# Nanobody variants against a Brevibacillus HTH protein

Our target was an HTH cro/C1-type domain-containing protein from Brevibacillus.

Target sequence: MANIGYARQQIGLYLKHFRINSMQPSVRTQVALGIALGIDQKRVSNIECGYDEPSIKTAAKWCEITGWYEGWDMLTHMYRLDPFSLAPVDPVLNQDVSDAILNLKKQLIEVEEAIGALEKEEPKLKRMELKGVRPMSMSMQNHQKQLIDLIPAVKTLFYSLQRSGRANMGELGSMWNNEAFREYVAMPKVEDLKTNMAL

Starting nanobody, numbered sequentially rather than by an antibody scheme: QVQLQESGGGLVQPGGSLRLSCTASESISSLYSVGWYRQISGKERELVARIKISSGSIDYSDSVKGRFTITRDNTKNTVYLQMNSLKRGDTAVYYCNAGDIYKYRIKDIWGQGTQVTVSS

This is the structural model for those sequences.
């Protein structure tokens, strides 16, 4: 299980930091943020002080309203909402779209090399599997780490694009989802699950 | 990793001119920044001139502004420093520098340096 780099009990301190430093001045007070969240100022204060733990839904909306999209990665990390639980990239390091593009370009070079290496190893690992030997390799693990680097690099680019008004992640998500359902890439809707199990 | 090779240093009289060149082993269009630093004997290395690649913006130190000009030629992967109206205080080892972004941080890459001596 991946290590957790932050104490979950301190989530309120990070949420307070996001409020105070929001690029939207209209939500920098507890009262104004509370209105936007649909909770009263006392609950905002209690969450920030650590007396109340926020729901995941409330904490996510807080990150969205304050514009600190890296906060969603922090929530995913703290609550182990995906298998990697990667720590968030510091938003201070992601203030310029051209820097994020260059960073991603540099990482793609390493990712392409890692894919090539994994492709070359796959026949050997398949033979080990067929012999009942669990395939493991130190070079495999290093290449897998290089692939993981792509995840935060892509996210970081979109956070900088969204903050600068150059992208809308919600719209892009809808576009992707609509295509995925239309092309039968997405997980089938529940009414379609049973008909394919006959075989 | 990028490698940098300087040339063009030497001895010159006060009021003279020199042109430094720095050739990169990879495309400079893929770097964060390129530029020149110098180290005057007994002092810390200091910025002389720098180009941020993405914007083309240029920073000069106050001590060289108006006298030195930094330019680049992307097709030759070369950065130039034209040094005019040289003074004895410009005597230093001049280092080519590149900023290369790696995992969100900018890493400095240095050339070996070239000596510029301004003397009668």
């Amino acid at each position: 299980m991946a290590n957790i780099g932050y104490a979950r009990q301190q989530i309120g301190l990070y949420l307070k930091h996001f409020r105070i430093n929001s690029m939207q001045p209209s939500v920098r007070t507890q009262v104004a943020l509370g209105i936007a969240l649909g909770i009263d100022q006392k609950r905002v204060s209690n969450i920030e002080c650590g007396y109340d733990e926020p729901s995941i839904k409330t904490a996510a909306k807080w990150c969205e309203i304050t514009g600190w999209y890296e906060g969603w990665d922090m929530l995913t990390h703290m609550y182990r909402l995906d298998p990697f639980s990667l720590a968030p990239v510091d938003p201070v390091l992601n203030q310029d779209v051209s820097d994020a593009i260059l960073n991603l370009k540099k990482q793609l070079i390493e990712v392409e090399e890692a894919i090539g290496a994994l492709e070359k190893e796959e026949p050997k690992l398949k033979r080990m599997e067929l012999k009942g030997v669990r395939p493991m390799s130190m070079s495999m693990q290093n290449h897998q780490k290089q692939l993981i680097d792509l995840i935060p690099a892509v996210k970081t680019l979109f956070y900088s694009l969204q903050r600068s008004g150059r992208a809308n992640m919600g719209e892009l998500g809808s576009m992707w989802n609509n295509e995925a359902f239309r092309e039968y890439v997405a997980m089938p809707k529940v009414e379609d699950l049973k008909t394919n199990m006959a075989l | 990793q990028v490698q940098l090779q300087e040339s063009g240093g030497g001895l010159v009289q006060p009021g003279g001119s020199l042109r430094l060149s720095c050739t990169a082993s990879e495309s400079i269009s893929s770097l964060y920044s390129v530029g020149w630093y110098r180290q005057i004997s007994g002092k810390e290395r200091e910025l002389v001139a720098r180009i941020k690649i993405s914007s083309g913006s240029i920073d000069y130190s106050d001590s060289v502004k108006g006298r030195f000009t930094i330019t680049r030629d992307n097709t030759k992967n070369t950065v130039y420093l034209q040094m005019n109206s040289l003074k004895r205080g410009d005597t230093a080892v001049y280092y080519c520098n590149a900023g290369d972004i790696y995992k969100y941080r900018i890493k400095d890459i240095w050339g070996q340096g070239t000596q510029v001596t301004v003397s009668s």

All the structures and binding effects here were model predictions, not experimental findings.

## S30N and Y104T

Per the model, binding fell sharply after S to N at position 30 and Y to T at position 104. No reliable pose emerged. Originally, the backbone of binder S30 hydrogen-bonded to target K106. Y104, in the binder's CDR3 loop, lay against target V89, L93, N103 and T156 and hydrogen-bonded to N103 and the A153 backbone. Threonine was probably too short to replace that ring.

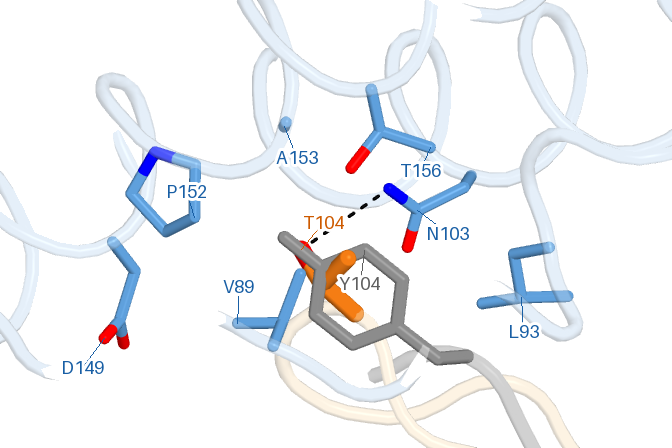
Y to T at position 104, with the old side chain gray, the new one orange, and target residues including V89, L93 and T156 blue. Only one of the repeated predictions is pictured each time, with dashes for its possible hydrogen bonds; a bond that most other predictions lack is treated as absent in the text.

## L31F, Y32F, Y102Q and Y104I

Next came L to F at position 31, Y to F at position 32, Y to Q at position 102 and Y to I at position 104. Modelled with the target, this variant seemed a far weaker binder, with no dependable pose. Binder L31 had grazed target L102, while Y32 and Y102 had rested on target D99 and E110. Isoleucine kept position 104 hydrophobic but offered neither ring nor hydroxyl, one possible cause among several.

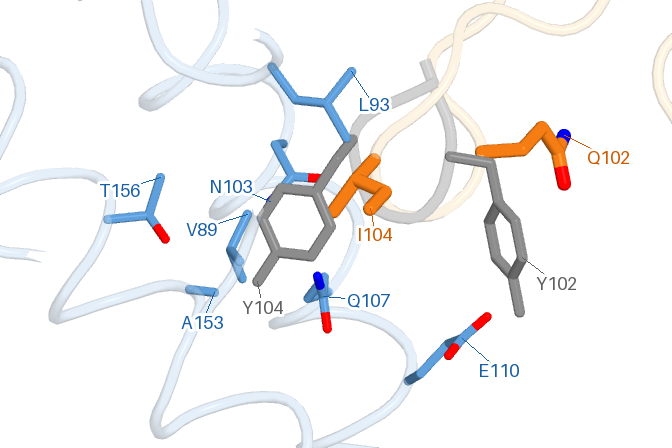
Y to I at position 104 and Y to Q at position 102, laid onto the earlier pose near target L93, N103 and E110.

## Y32V and R105G

Given Y to V at position 32 and R to G at position 105, the binder was expected to bind much worse. The model could not place it confidently. The old side chains had leaned on target D99 and L93, respectively, so shrinking them may have removed support. Glycine may also have loosened CDR3.

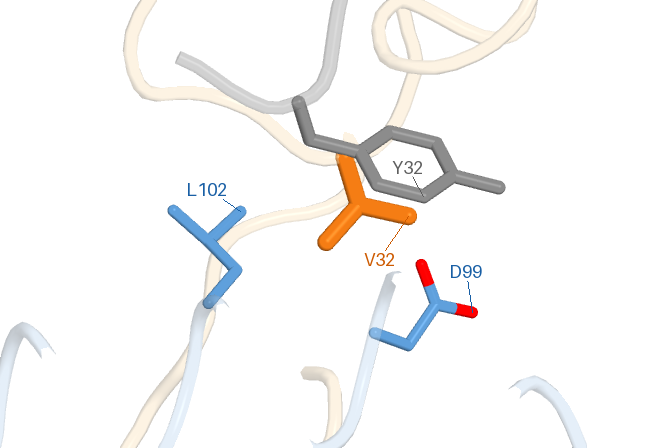
Y to V at position 32, beside target D99 and L102.

## I101L and Y102H

With I to L at position 101 and Y to H at position 102, predicted binding was about the same. Leucine kept the isoleucine's contacts with target L102 and N103 but lost D99, and histidine only brushed target E110, where tyrosine had packed. These CDR3 positions apparently tolerated similar side chains. The starting nanobody remained the best design so far.

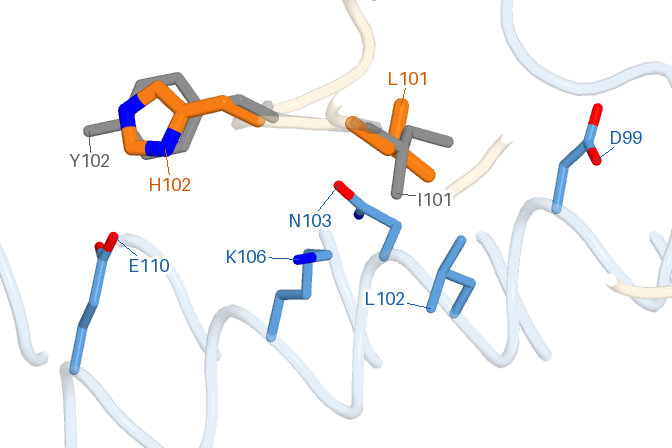
I to L at position 101 and Y to H at position 102, near target L102, N103 and E110.

## S57R and Y104T

Following S to R at position 57 and Y to T at position 104, the binder was predicted to hold far less tightly. There was no trustworthy pose. Binder S57, in CDR2, had made no lasting target contact, so suspicion fell on the change shared with the first variant, the loss of binder Y104.

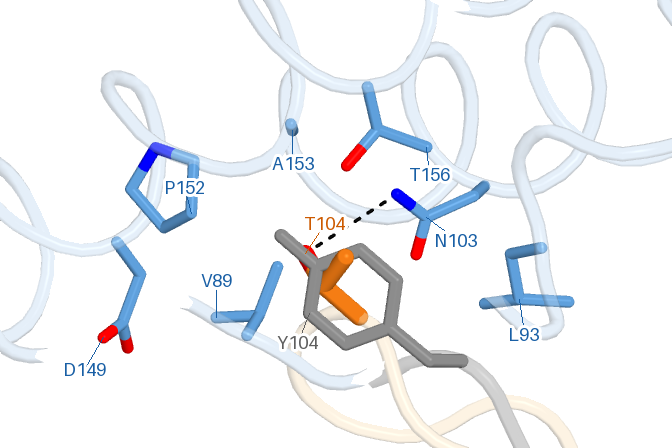
Y to T at position 104, among target V89, L93, N103 and T156.

## Y32L and Y104D

Computed binding dropped steeply after Y to L at position 32 and Y to D at position 104, and the pose was unresolved. Leucine replaced the ring beside target D99. Aspartate brought a short, charged side chain to the tyrosine's site by target V89 and L93, where shedding its water would probably be costly.

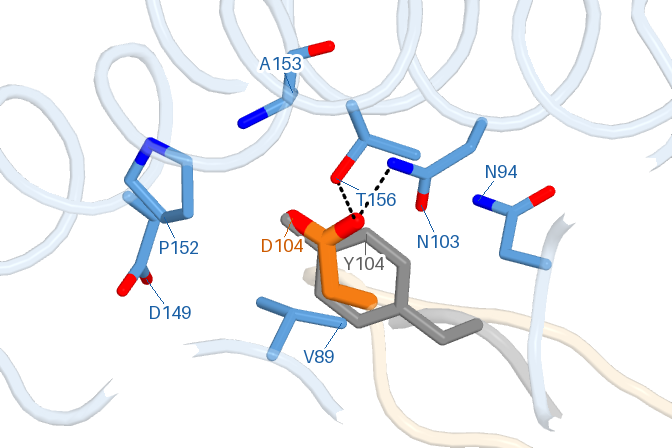
Y to D at position 104, near target V89, D149 and T156.

## Y32R and S54L

The variant with Y to R at position 32 and S to L at position 54 appeared a stronger binder in the model. Arginine, in CDR1, still lay against target D99 and added a salt bridge to it. Leucine, in CDR2, traded serine's hydrogen bond to target S98 for packing against S98 and I101. Matched charge and added hydrophobic contact plausibly outweighed the lost links from binder K52 to D99 and from binder I101 to target N103. This became the best design so far.

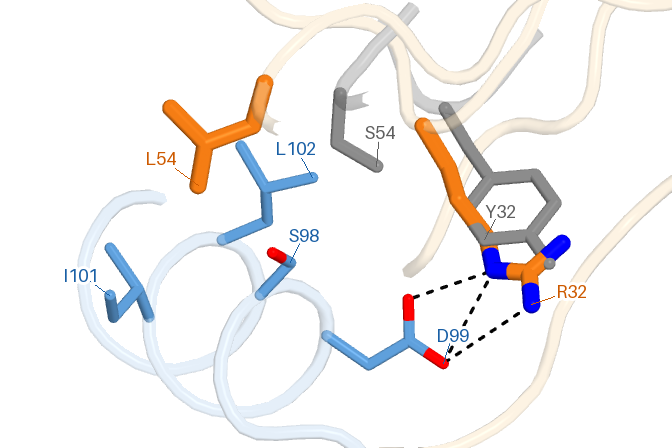
Y to R at position 32 and S to L at position 54, with target S98, D99 and I101.

## Y102T, Y104N, R105S and I106V

Given Y to T at position 102, Y to N at position 104, R to S at position 105 and I to V at position 106, the binder was expected to bind far worse. No convincing pose formed. Binder I106 had lacked steady contact, but Y102 had hydrogen-bonded to target E110, and Y104 and R105 had both covered target L93. Shortening them all probably stripped away much of CDR3's contact surface.

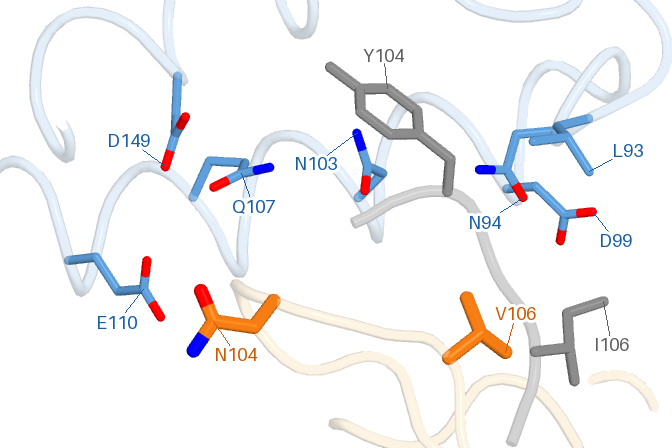
Y to N at position 104 and I to V at position 106, laid onto the earlier pose near target L93, N94 and N103.

## I101H and K103Y

With I to H at position 101 and K to Y at position 103, the modelled interface bound much worse, and its arrangement was uncertain. Binder I101 had nestled against target N94, D99 and L102, which a polar histidine may have suited less. Binder K103 had formed a salt bridge with target D149, despite the like charge of target K145 nearby. Neutral tyrosine could not supply that bridge.

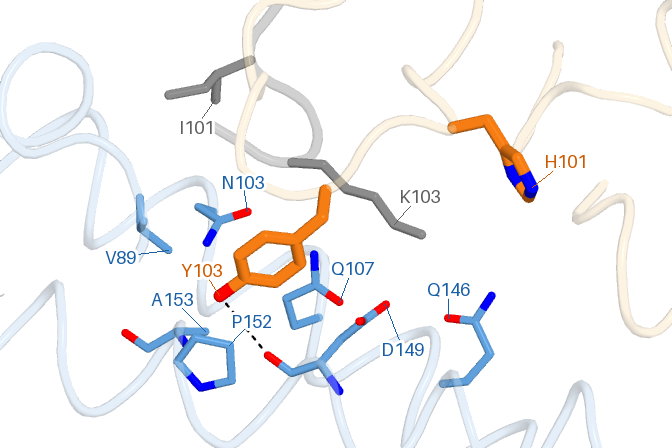
K to Y at position 103 and I to H at position 101, near target N103, Q107 and D149.

## S30W and S55P

Following S to W at position 30 and S to P at position 55, the binder was predicted to hold more tightly. Binder S30 had only skimmed target L102 and K106. Tryptophan spread across target K105, K106 and I109, with a backbone hydrogen bond to K106. A broad ring suits such a patch, since lysine stems are largely hydrocarbon.

Proline, like the serine before it, hardly reached target S98, but it may have steadied CDR2. Binder L54 gained a backbone hydrogen bond to S98, and K52 regained its bridge to target D99. Both changes were carried forward.

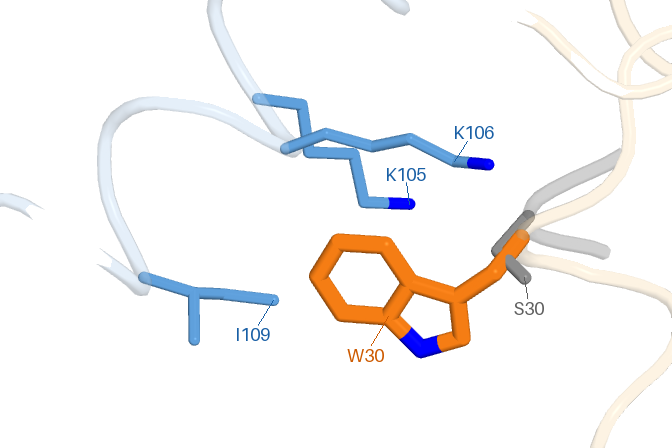
S to W at position 30, against target K105, K106 and I109.

## D100Q and I106S

Per the model, binding declined greatly after D to Q at position 100 and I to S at position 106. Binder D100 had formed a salt bridge with target K106, and I106 had just reached target D99. Neither replacement made steady contact. Despite new packing elsewhere, binder W30 lost its hydrogen bond and K52 its bridges to target D96 and D99. The aspartate's charge may have helped keep the interface aligned.

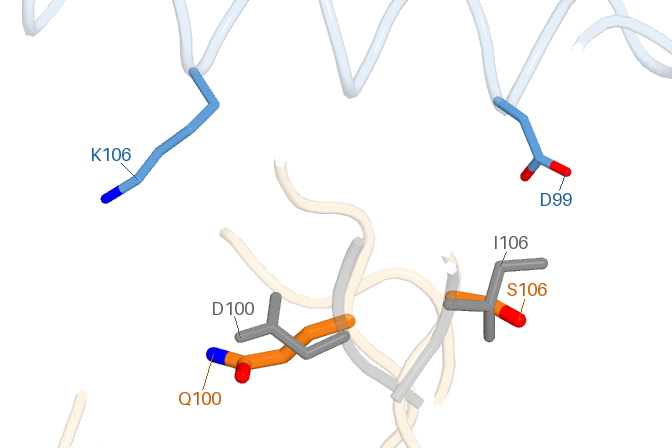
D to Q at position 100 and I to S at position 106, with target D99 and K106.

## W30E and D100Y

The variant with W to E at position 30 and D to Y at position 100 seemed a weaker binder when modelled. Glutamate made a salt bridge to target K105 but gave up the tryptophan's broad packing. Tyrosine lost the bridge to target K106 and found no stable partner. Polar links from binder Y102 and K103 to target E110 also went. The new charge pair apparently could not cover those losses.

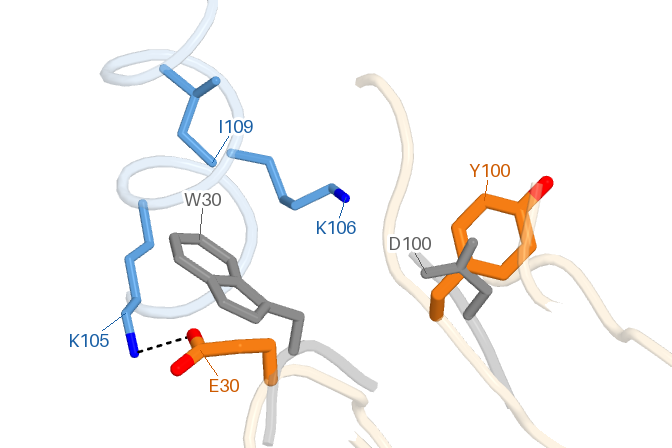
W to E at position 30 and D to Y at position 100, near target K105, K106 and I109.

## D100Q and Y104S

Given D to Q at position 100 and Y to S at position 104, the binder was expected to bind much worse, and it found no credible pose. This pair removed the charge facing target K106 and the ring against target V89 and L93. Either loss could have been responsible.

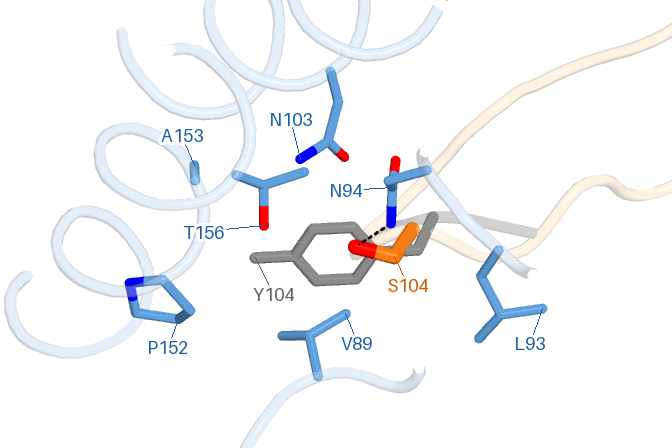
Y to S at position 104, among target V89, L93, N103 and T156.

## L54G and Y104F

With L to G at position 54 and Y to F at position 104, the computed interface bound worse. Glycine lost the leucine's hold on target S98 and I101. Phenylalanine stayed against target V89 and N103 and met P152 and A153, but lost L93, T156 and the hydrogen bond to the A153 backbone. That a pose survived suggested the ring did part of tyrosine's job. The hydroxyl's value could not be separated from the change at position 54.

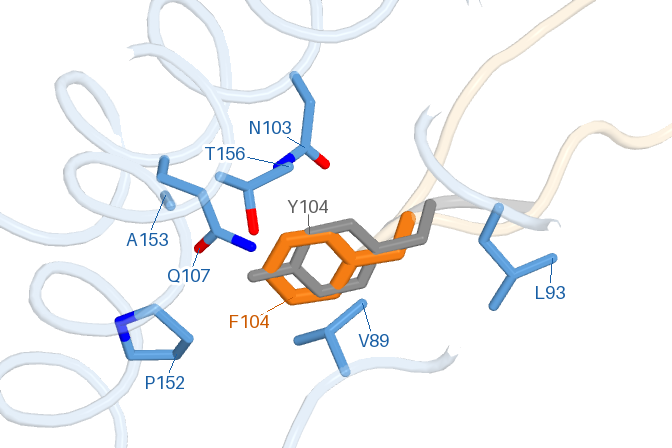
Y to F at position 104, near target V89, N103, P152 and A153.

## E26Q, S29L, I53P and I101L

Following E to Q at position 26, S to L at position 29, I to P at position 53 and I to L at position 101, the binder was predicted to hold more tightly. Binder positions 26 and 53 had no steady contact before or after, and position 29 still only grazed target K105. L101 kept the isoleucine's contacts and added target N103.

Yet binder K52 lost its salt bridges and L54 its backbone hydrogen bond, and leucine at 101 had earlier appeared in a variant with no predicted gain. The contacts did not fully explain this result. All four changes entered the best design so far.

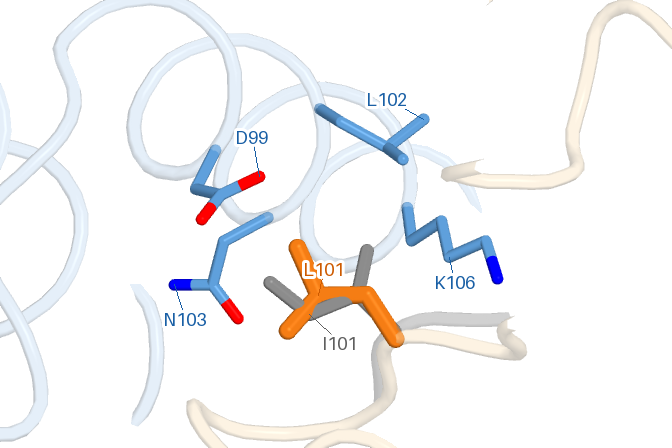
I to L at position 101, with target D99, L102, N103 and K106.

## W30N, R32Y, Y102H and Y104F

Modelled binding fell heavily after W to N at position 30, R to Y at position 32, Y to H at position 102 and Y to F at position 104. No secure pose remained. Gone were the ring over target K105 and I109, the charge facing D99, and the tyrosines that hydrogen-bonded to E110 and A153. H102 and F104 had each appeared in variants that kept a pose, so the damage may have been cumulative.

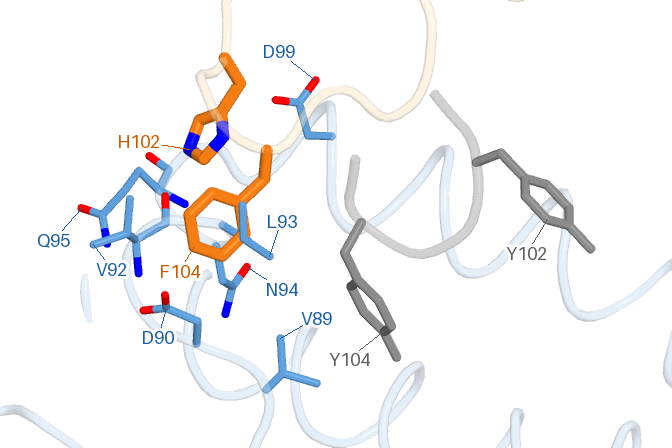
Y to F at position 104 and Y to H at position 102, laid onto the earlier pose with target V89, L93 and N94.

## P55G and Y102D

The variant with P to G at position 55 and Y to D at position 102 looked a weaker binder in the model. Glycine lost the proline's faint contact with target S98. Aspartate lost the tyrosine's packing and hydrogen bond at target E110, whose like charge may have repelled it. Binder K103 also lost its backbone bond to target N103. Binder K52 recovered its salt bridges, apparently without compensating.

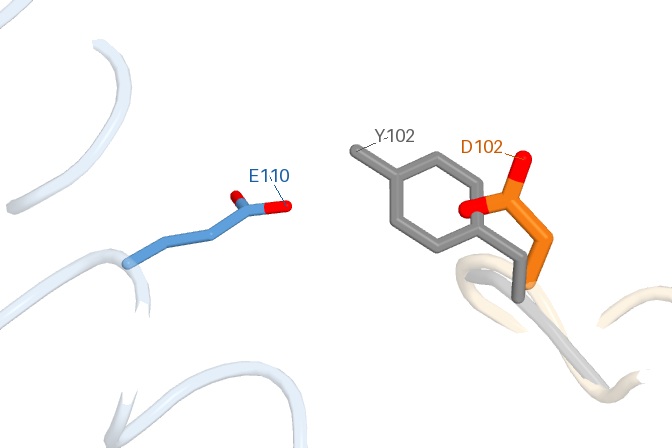
Y to D at position 102, with target E110.

## What this target wanted

The best design overall carried Q26, L29, W30, R32, P53, L54, P55 and L101. It was predicted to bind far better than the start, with moderate confidence in its interface.

Final sequence: QVQLQESGGGLVQPGGSLRLSCTASQSILWLRSVGWYRQISGKERELVARIKPLPGSIDYSDSVKGRFTITRDNTKNTVYLQMNSLKRGDTAVYYCNAGDLYKYRIKDIWGQGTQVTVSS

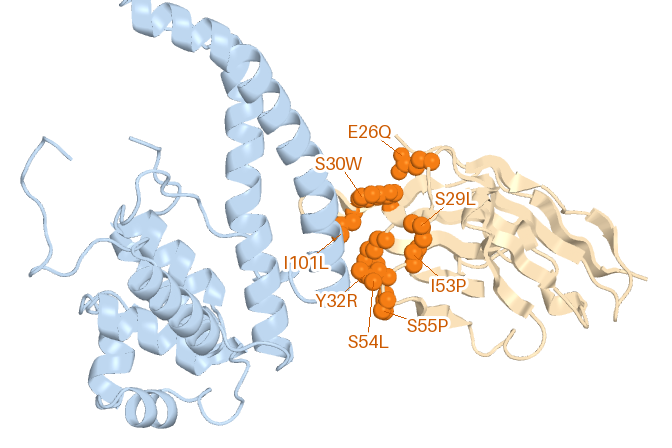
The whole final complex, with the target pale blue, the binder pale orange and the changed side chains as orange spheres.

The predictions favored a binder lying along the target helix from S98 to E110, with Y104 reaching to target V89, L93, A153 and T156. They favored large or hydrophobic side chains around it: tryptophan at binder position 30 over target K105, K106 and I109, leucine at 54 against target S98 and I101, leucine or isoleucine at 101 against target L102, and a ring at 102 beside target E110. They also favored matched charges, with binder R32, D100 and K103 facing target D99, K106 and D149, respectively, whereas binder K52's bridges appeared dispensable.

Since changes always came in groups, these preferences remained inferences. The things to avoid were losing those matched charges, shrinking binder positions 30 or 54, putting an acid beside target E110 and, most consistently, giving up the aromatic ring at binder position 104.